The target is a salivary secreted protein from hard ticks (Ixodidae), possibly a single domain of it. Its binding site is a helical surface with a strand alongside, and the binder is a nanobody. All structures and outcomes here are computed predictions, untested by experiment.

Target sequence: MQFYVIFAAVVAYASAATVMDSNVFVDTVLTQKMPSLIKSTGLFNRDLKVNATEGAIRHLDTAPHRKGSCQPPVLVGGKTTVACELDLSGVNTTFLAKTKGDNLAGTIKSIWVHVNATKVLTDFEAAALPGKDASVQTFRIKELELKTKYDKSLSLGDDRKKDFRKEFEKKVQTSLYEVIYNEYKQVLERAVADTYFPRA

Starting nanobody: QVQLVESGGGLVQAGGTLKLSCAASGSVSDIVYMAWYRQAPGKQRELVASISDLDFTVYADSVKGRFTISKDNAENTLYLRMNSLKPEDTAVYYCKASIAIGSRLLAYWGQGTQVTVSS

The predicted pose of the binder on its target:
Amino acid sequence: MQFYVIFAAVVAYASAATVMDSNVFVDTVLTQKMPSLIKSTGLFNRDLKVNATEGAIRHLDTAPHRKGSCQPPVLVGGKTTVACELDLSGVNTTFLAKTKGDNLAGTIKSIWVHVNATKVLTDFEAAALPGKDASVQTFRIKELELKTKYDKSLSLGDDRKKDFRKEFEKKVQTSLYEVIYNEYKQVLERAVADTYFPRA
Amino acid sequence: QVQLVESGGGLVQAGGTLKLSCAASGSVSDIVYMAWYRQAPGKQRELVASISDLDFTVYADSVKGRFTISKDNAENTLYLRMNSLKPEDTAVYYCKASIAIGSRLLAYWGQGTQVTVSS
Repeated sequence: MQFYVIFAAVVAYASAATVMDSNVFVDTVLTQKMPSLIKSTGLFNRDLKVNATEGAIRHLDTAPHRKGSCQPPVLVGGKTTVACELDLSGVNTTFLAKTKGDNLAGTIKSIWVHVNATKVLTDFEAAALPGKDASVQTFRIKELELKTKYDKSLSLGDDRKKDFRKEFEKKVQTSLYEVIYNEYKQVLERAVADTYFPRA
Repeated sequence: QVQLVESGGGLVQAGGTLKLSCAASGSVSDIVYMAWYRQAPGKQRELVASISDLDFTVYADSVKGRFTISKDNAENTLYLRMNSLKPEDTAVYYCKASIAIGSRLLAYWGQGTQVTVSS
């Protein structure tokens, strides 16, 4: 009686991969592996240039987190697969824009422009064959919203300020796509491969 | 692999309108943005317009307000509607797709379609 009860509990537990197994994997990747990898690469303070304006991307190490719960690990085509939504909201881009002042000498002044990623939702899947390291199967941006702030007003009419902001944001979005899908994804692959992967 | 086939180029008088099409086939679900580039004789290839899979658009200053980029996800086709055409718009127009496969973005290019704007 006692052996059958213990054996059944162990078998049931061993055969039931849970949402927590997936959540722990993803949280380990994002909070324990990614920060040091981002810091040891050029991604901690990644320089970029948009519309001839010099800037940087920050918070790729700390902003990414799991959005809600992952799916439990499941077997798909012979691979154990973990699927989640990830939230990269809080990634910040900051640019030093140069403008001519309204002084008589036409002094060039510097204005900080902040383009914050207020919403960045992604679909994420990682999978592994038995005995093999995990790899990223899916990493796709589903939603992207940016918000632009300036240290001080531009010397433009209200409609031209709106148009300038919209055009700059669109180009920042393109640059974020390139950084996220190339450089960030590449580091994410390393972190995923180096993290204990649950069994289904 | 993605294959891109442009069409809709031709000869048009200044002030006229053309609509370019770029049909995509193959691994089209992995495309994260598409673009039109153009190359005039003796010039480097330059971006005309781009559109992401989330419908964010970017236009070159020289075409803003005259050209409209759009896509049809059901037909996997990219469009460029070109209004108020000028002789300086004369170029070979190329379709580009950027694919998020593996650890890198990969670029695929079409063969190009000639647009000639006569004065």

Numbering is sequential along each chain and follows no antibody scheme. The target's site comprises Arg140 to Leu144 on the strand and helical residues from Glu167 to Glu189; all residues numbered below 120 in what follows are the nanobody's. Initially, CDR1 and CDR2 reach both strand and helix, while CDR3 lies near the target's Tyr181 and Lys185. Each candidate is made from the running best and compared with it.

Candidate 1 has tyrosine in place of Leu105 in CDR3, and is predicted to bind far worse. The leucine rests against the target's Glu178, Tyr181 and Asn182, whereas the variant cannot be placed reliably. A rigid ring may fit this spot poorly.

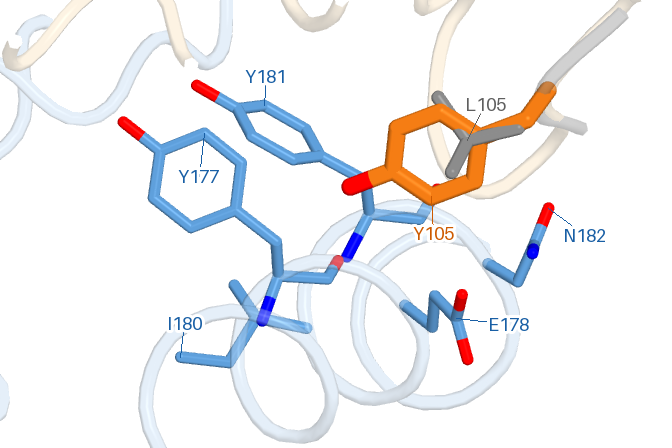
Tyrosine in place of Leu105, overlaid on the earlier pose near Glu178, Tyr181 and Asn182, with the old side chain gray, the new one orange and target residues blue. These views use one predicted model apiece and draw its polar contacts as dashes; the text counts only contacts that most of the models share.

Candidate 2 combines histidine in place of Asp30 in CDR1 with arginine in place of Ser52 and isoleucine in place of Leu54 in CDR2. The modelled interface deteriorates sharply. Asp30 only grazes the target's Arg140, Ser52 meets Tyr177, and Leu54 lies against Lys142 and Glu143. No convincing complex emerges, and the cause could be any of the three.

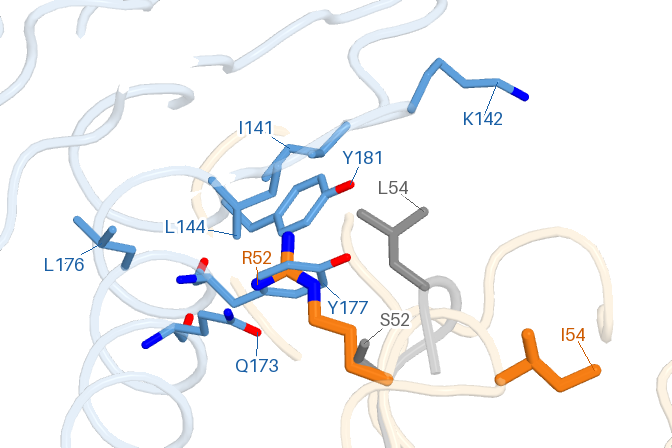
Arginine in place of Ser52 and isoleucine in place of Leu54, overlaid on the earlier pose near Lys142 and Tyr177.

Candidate 3 carries methionine in place of Val32, leucine in place of Phe56 and phenylalanine in place of Arg104, one in each CDR. The set is predicted to be very damaging. Val32 contacts the target's Arg140, Tyr177 and Tyr181, Phe56 covers Leu144 and Gln173, and Arg104 hardly reaches Asn182. Reshaping two packed positions at once may be too disruptive, but the variant's placement is too uncertain to tell.

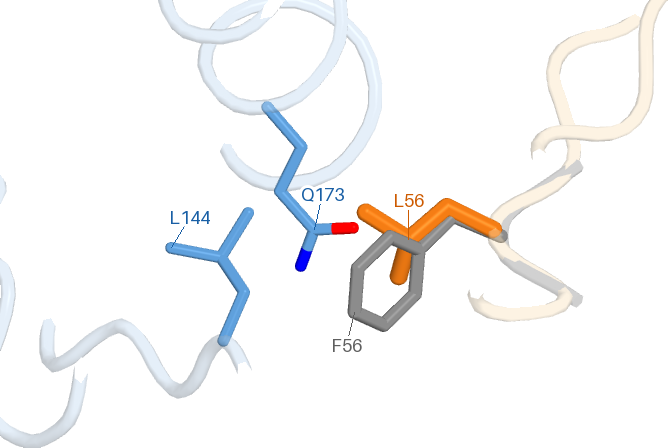
Leucine in place of Phe56, overlaid on the earlier pose beside Leu144 and Gln173.

With glutamate in place of Ile31 in CDR1, candidate 4 is predicted to bind much worse. Ile31 hydrogen-bonds to the target's Arg140 through its backbone, which glutamate could also do, yet no dependable binding mode remains. Perhaps the hydrophobic side chain helps shape the loop.

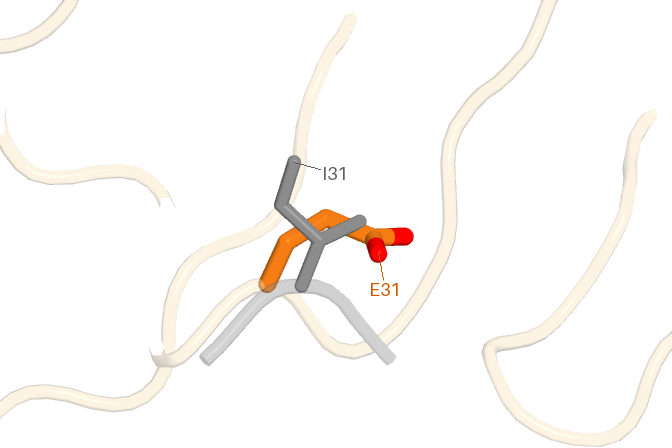
Glutamate in place of Ile31, with no target residue close enough to be drawn.

Candidate 5 puts methionine in place of Tyr33 in CDR1, and the modelled interface improves. The tyrosine's hydrogen bond to the target's Glu178 gives way to packing against Thr174 and Tyr177. A flexible, nonpolar chain fitting against the helix is apparently worth more here than that bond. This becomes the running best.

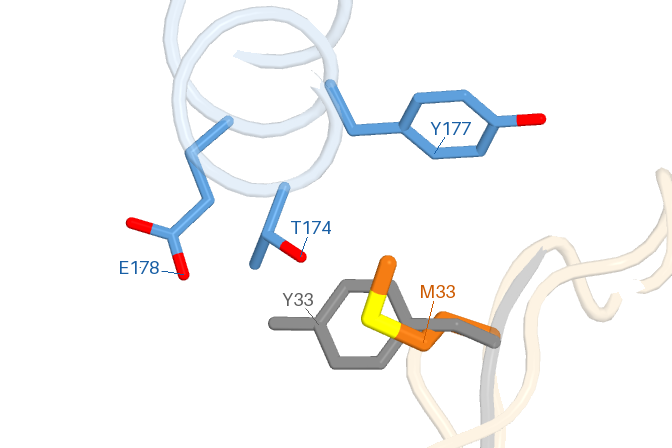
Methionine in place of Tyr33, beside Thr174, Tyr177 and Glu178.

Candidate 6 has glutamine in place of Asp30, glutamate in place of Ile31 and, in CDR3, tryptophan in place of Ala100. It is predicted to bind far worse. Ala100 sits against the target's Tyr181 and the other two adjoin Arg140, but the variant has no trustworthy position. Glutamate 31 was already harmful alone, so we learn little about its companions.

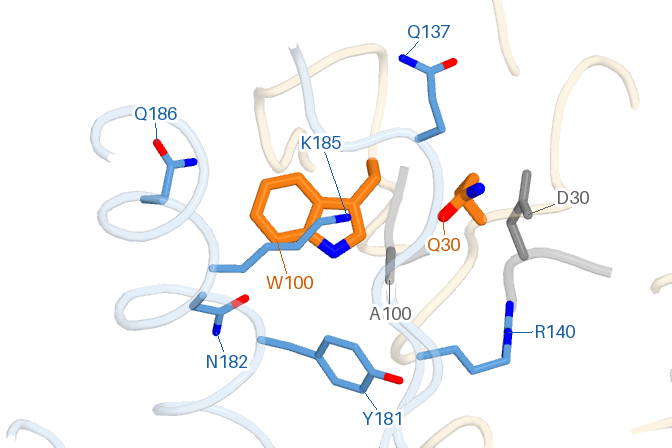
Tryptophan in place of Ala100 and glutamine in place of Asp30, with Arg140, Tyr181 and Lys185.

In candidate 7, tryptophan in place of Asp30 is predicted to be severely damaging. The aspartate only brushes the target's Arg140, so lost contacts hardly explain why the docking becomes uncertain. The loop may not accommodate such a large ring.

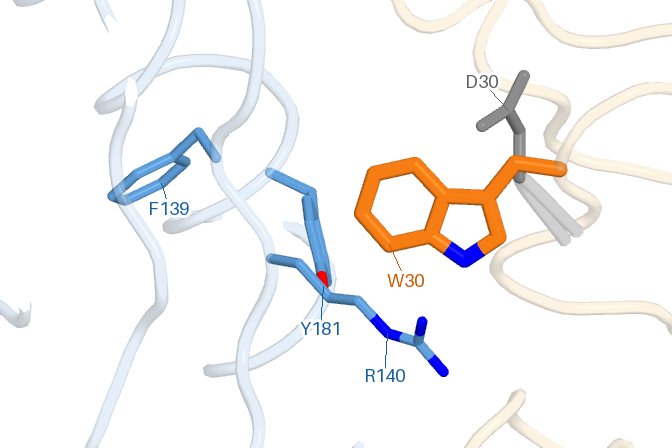
Tryptophan in place of Asp30, near Phe139, Arg140 and Tyr181.

Candidate 8, with tryptophan in place of Ile31, is predicted to bind worse. The backbone hydrogen bond to the target's Arg140 survives, so the contacts offer no explanation. As with glutamate, an effect on the loop itself is plausible.

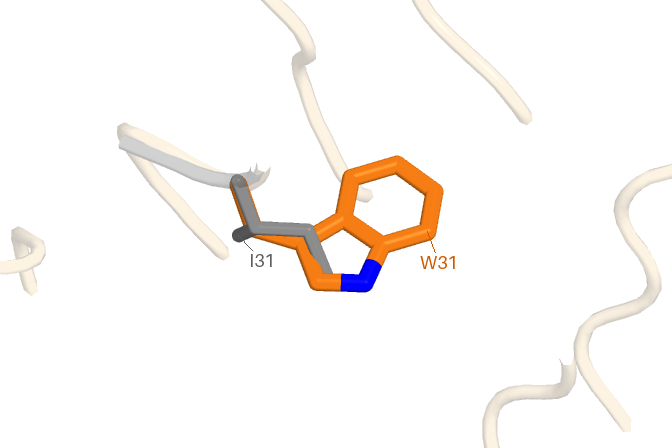
Tryptophan in place of Ile31, with no target residue within drawing range.

Candidate 9 places aspartate in place of Ser103 in CDR3, and the modelled interface deteriorates greatly. The serine lies against the target's Glu189, while the variant finds no reliable orientation. Repulsion between two neighboring carboxylates is a likely cause.

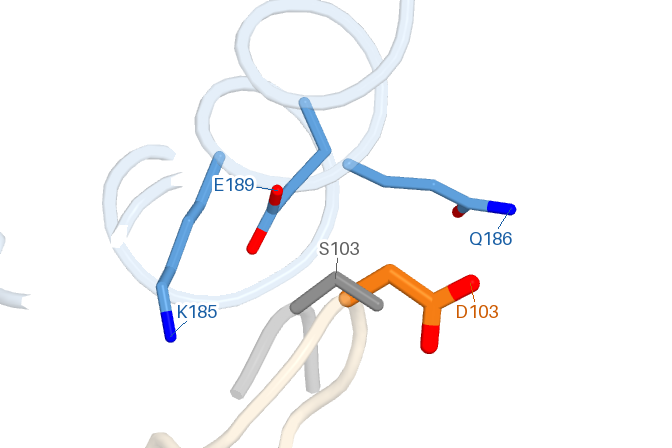
Aspartate in place of Ser103, near Lys185, Gln186 and Glu189.

Histidine in place of Phe56 gives candidate 10, which is predicted to bind worse. The new ring still touches the target's Leu144 and Gln173 and even adds a hydrogen bond to Gln173. This patch seems to prefer the larger, more hydrophobic ring to an extra polar contact.

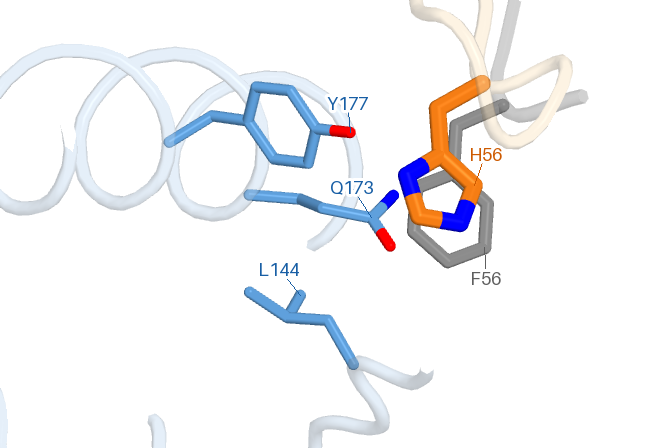
Histidine in place of Phe56, with Leu144, Gln173 and Tyr177.

Candidate 11 brings tryptophan in place of Val32, phenylalanine in place of Met33 and tyrosine in place of Ser52. Together they are predicted to be advantageous. Trp32 leaves the target's Arg140, keeps Tyr181 and extends to Glu178 and Asn182. Phe33 has no lasting contact, but Tyr52 takes over the packing on Thr174 and Tyr177 and hydrogen-bonds to Glu178.

Nearby, the nanobody's Asp53 now bonds to Tyr177 through backbone and gains a bond to Tyr181, Phe56 shifts from Leu144 toward Lys170, and Ala100 loses Tyr181. Broad aromatic coverage of the helix probably drives the gain, though no single substitution can be credited. All three enter the running best.

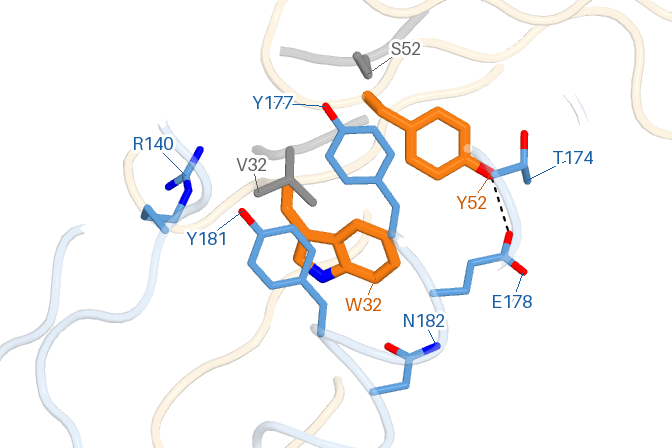
Tryptophan in place of Val32 and tyrosine in place of Ser52, with Thr174, Tyr177, Glu178, Tyr181 and Asn182.

Candidate 12 has tyrosine in place of Phe33, which is predicted to be tolerated, with essentially no change. Neither ring keeps hold of the target, so the hydroxyl seems to have little to offer. Elsewhere, framework Lys64 loses its salt bridge to the target's Glu167, and Ser103 moves from Glu189 to Gln186. The running best keeps phenylalanine.

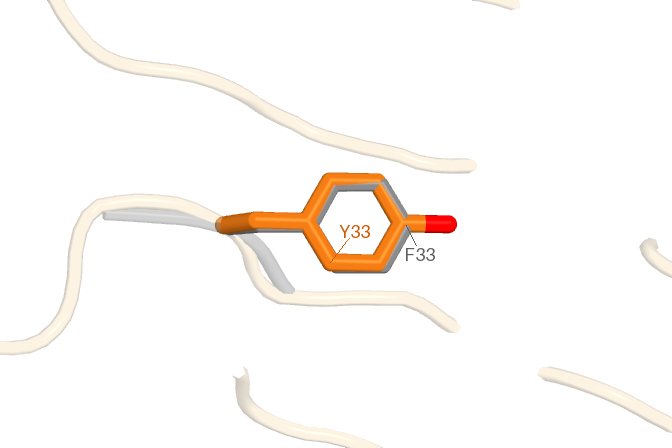
Tyrosine in place of Phe33, with no target residue near enough to appear.

Candidate 13 combines valine in place of Trp32, tyrosine in place of Phe56 and threonine in place of Leu105, and is predicted to bind far worse. All three original side chains lie on the target helix, Phe56 along Lys170 to Tyr177 and the other two around Asn182. The variant cannot be docked with confidence, possibly because it offers less hydrophobic surface.

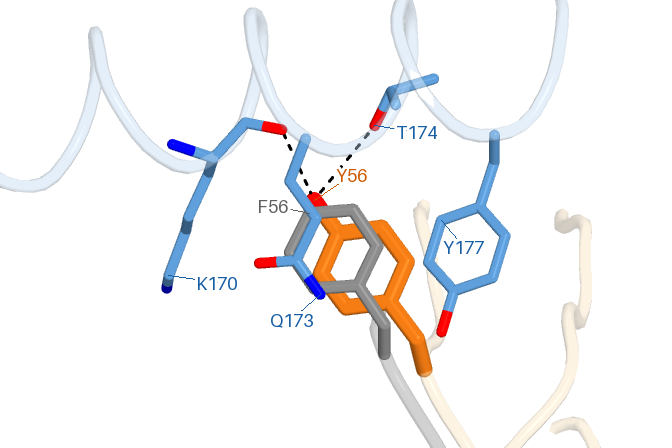
Tyrosine in place of Phe56, with Lys170, Gln173, Thr174 and Tyr177.

Candidate 14 has glycine in place of Asp30, leucine in place of Ile101 in CDR3 and arginine in place of Leu105. The modelled interface improves. Gly30 still only skims the target's Arg140, Leu101 gives up a marginal contact with Lys185, and Arg105 keeps the packing on Asn182. Meanwhile Trp32 gains Tyr177, Ser103 exchanges Glu189 for a backbone hydrogen bond to Gln186, and Ala100 loses its backbone bond to Lys185. The loops may simply settle better, but the individual contributions are unresolved. This is the new running best.

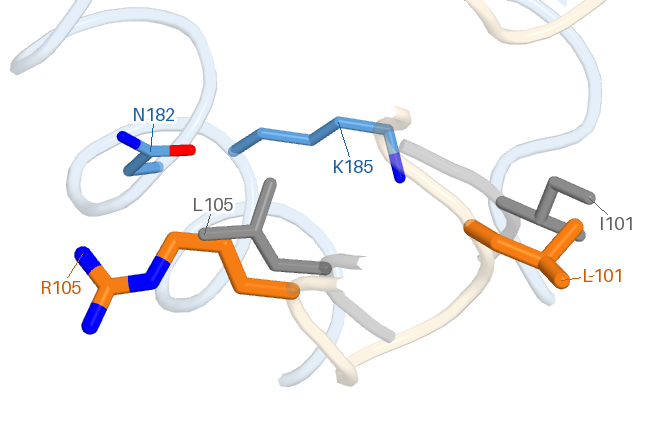
Arginine in place of Leu105 and leucine in place of Ile101, near Asn182 and Lys185.

Candidate 15 restores valine in place of Trp32, serine in place of Tyr52 and leucine in place of Arg105. The combination is predicted to be highly damaging. Val32 touches only the target's Arg140 and Tyr181, Ser52 keeps Tyr177 but loses Thr174 and Glu178, and Asp53 lets go of Tyr181. Leu105 and Ala100 pick up Tyr181, which apparently cannot make up for the missing rings.

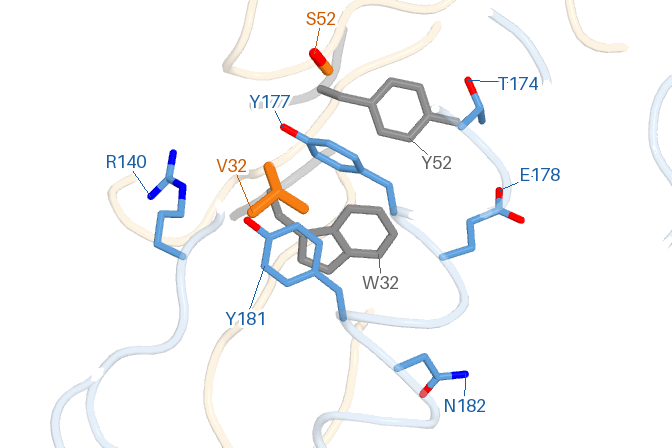
Valine in place of Trp32 and serine in place of Tyr52, with Arg140, Thr174, Tyr177, Glu178 and Tyr181.

Candidate 16 also has valine in place of Trp32 and serine in place of Tyr52, now with methionine in place of Ala100. It is predicted to bind much worse. The two rings that cover the helix are gone, the small residue against the target's Lys185 is enlarged, and no credible complex forms. The shared substitutions suggest that the aromatic pair matters even with Arg105 present.

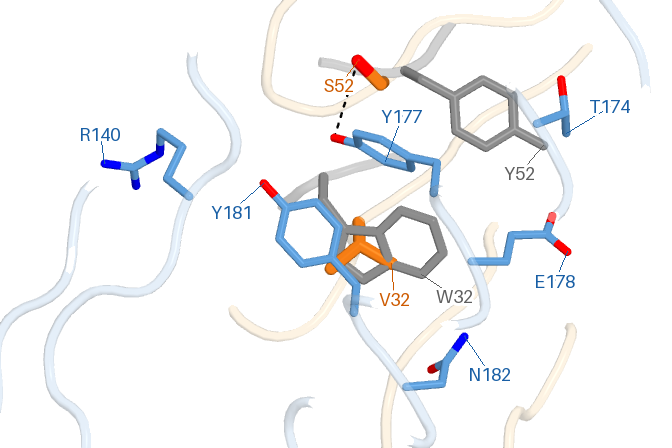
Valine in place of Trp32 and serine in place of Tyr52, beside Thr174, Tyr177, Glu178, Tyr181 and Asn182.

Candidate 17 carries alanine in place of Ser29 in CDR1, leucine in place of Gly30 and tryptophan in place of Tyr52. The modelled interface deteriorates. Ala29 keeps the backbone bond to the target's Arg140, which Leu30 scarcely contacts. Trp52 packs on Thr174, Tyr177 and Glu178 but lacks the tyrosine's hydrogen bond, and CDR3 loses backbone bonds to Lys185 and Gln186. Either loss could contribute.

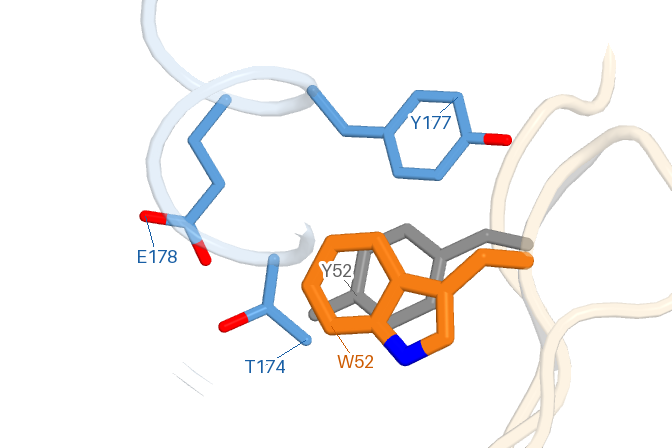
Tryptophan in place of Tyr52, with Thr174, Tyr177 and Glu178.

The best design overall is candidate 14, which differs from the start by Gly30, Trp32, Phe33, Tyr52, Leu101 and Arg105. It is predicted to bind far better than the starting nanobody, although its modelled interface is only moderately confident.

Final nanobody: QVQLVESGGGLVQAGGTLKLSCAASGSVSGIWFMAWYRQAPGKQRELVASIYDLDFTVYADSVKGRFTISKDNAENTLYLRMNSLKPEDTAVYYCKASIALGSRRLAYWGQGTQVTVSS

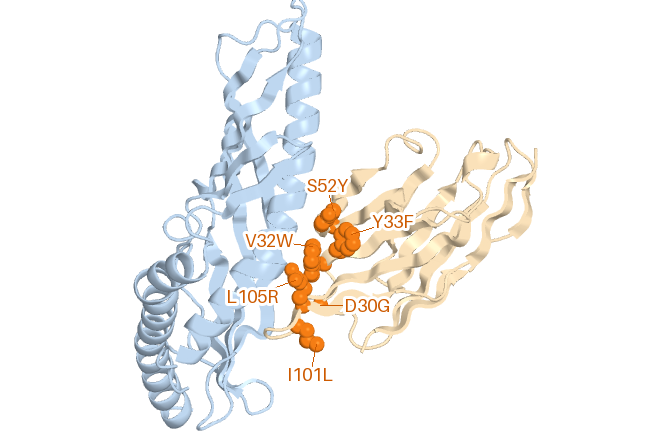
The final complex, with the target pale blue, the nanobody pale orange and side chains that differ from the start as orange spheres.

For this target, the predictions favor aromatic coverage of the helix: Trp32 over the target's Tyr177 to Asn182, Tyr52 on Thr174 and Tyr177 with a hydrogen bond to Glu178, and a nonpolar Phe56 along Lys170 and Gln173. At the strand, the best design holds Arg140 with an Asp53 salt bridge and the backbone of residues 29 and 31, while Leu54 packs on Lys142 and Glu143. In CDR3, the small Ala100, Gly102 and Ser103 meet Lys185 and Gln186, and Arg105 rests on Asn182. Position 33 accepts phenylalanine or tyrosine once Trp32 and Tyr52 are present.

The predictions argue against tryptophan at 30, glutamate or tryptophan at 31, histidine at 56, tyrosine at 105, an acidic residue at 103 beside the target's Glu189, and shrinking positions 32 and 52 together.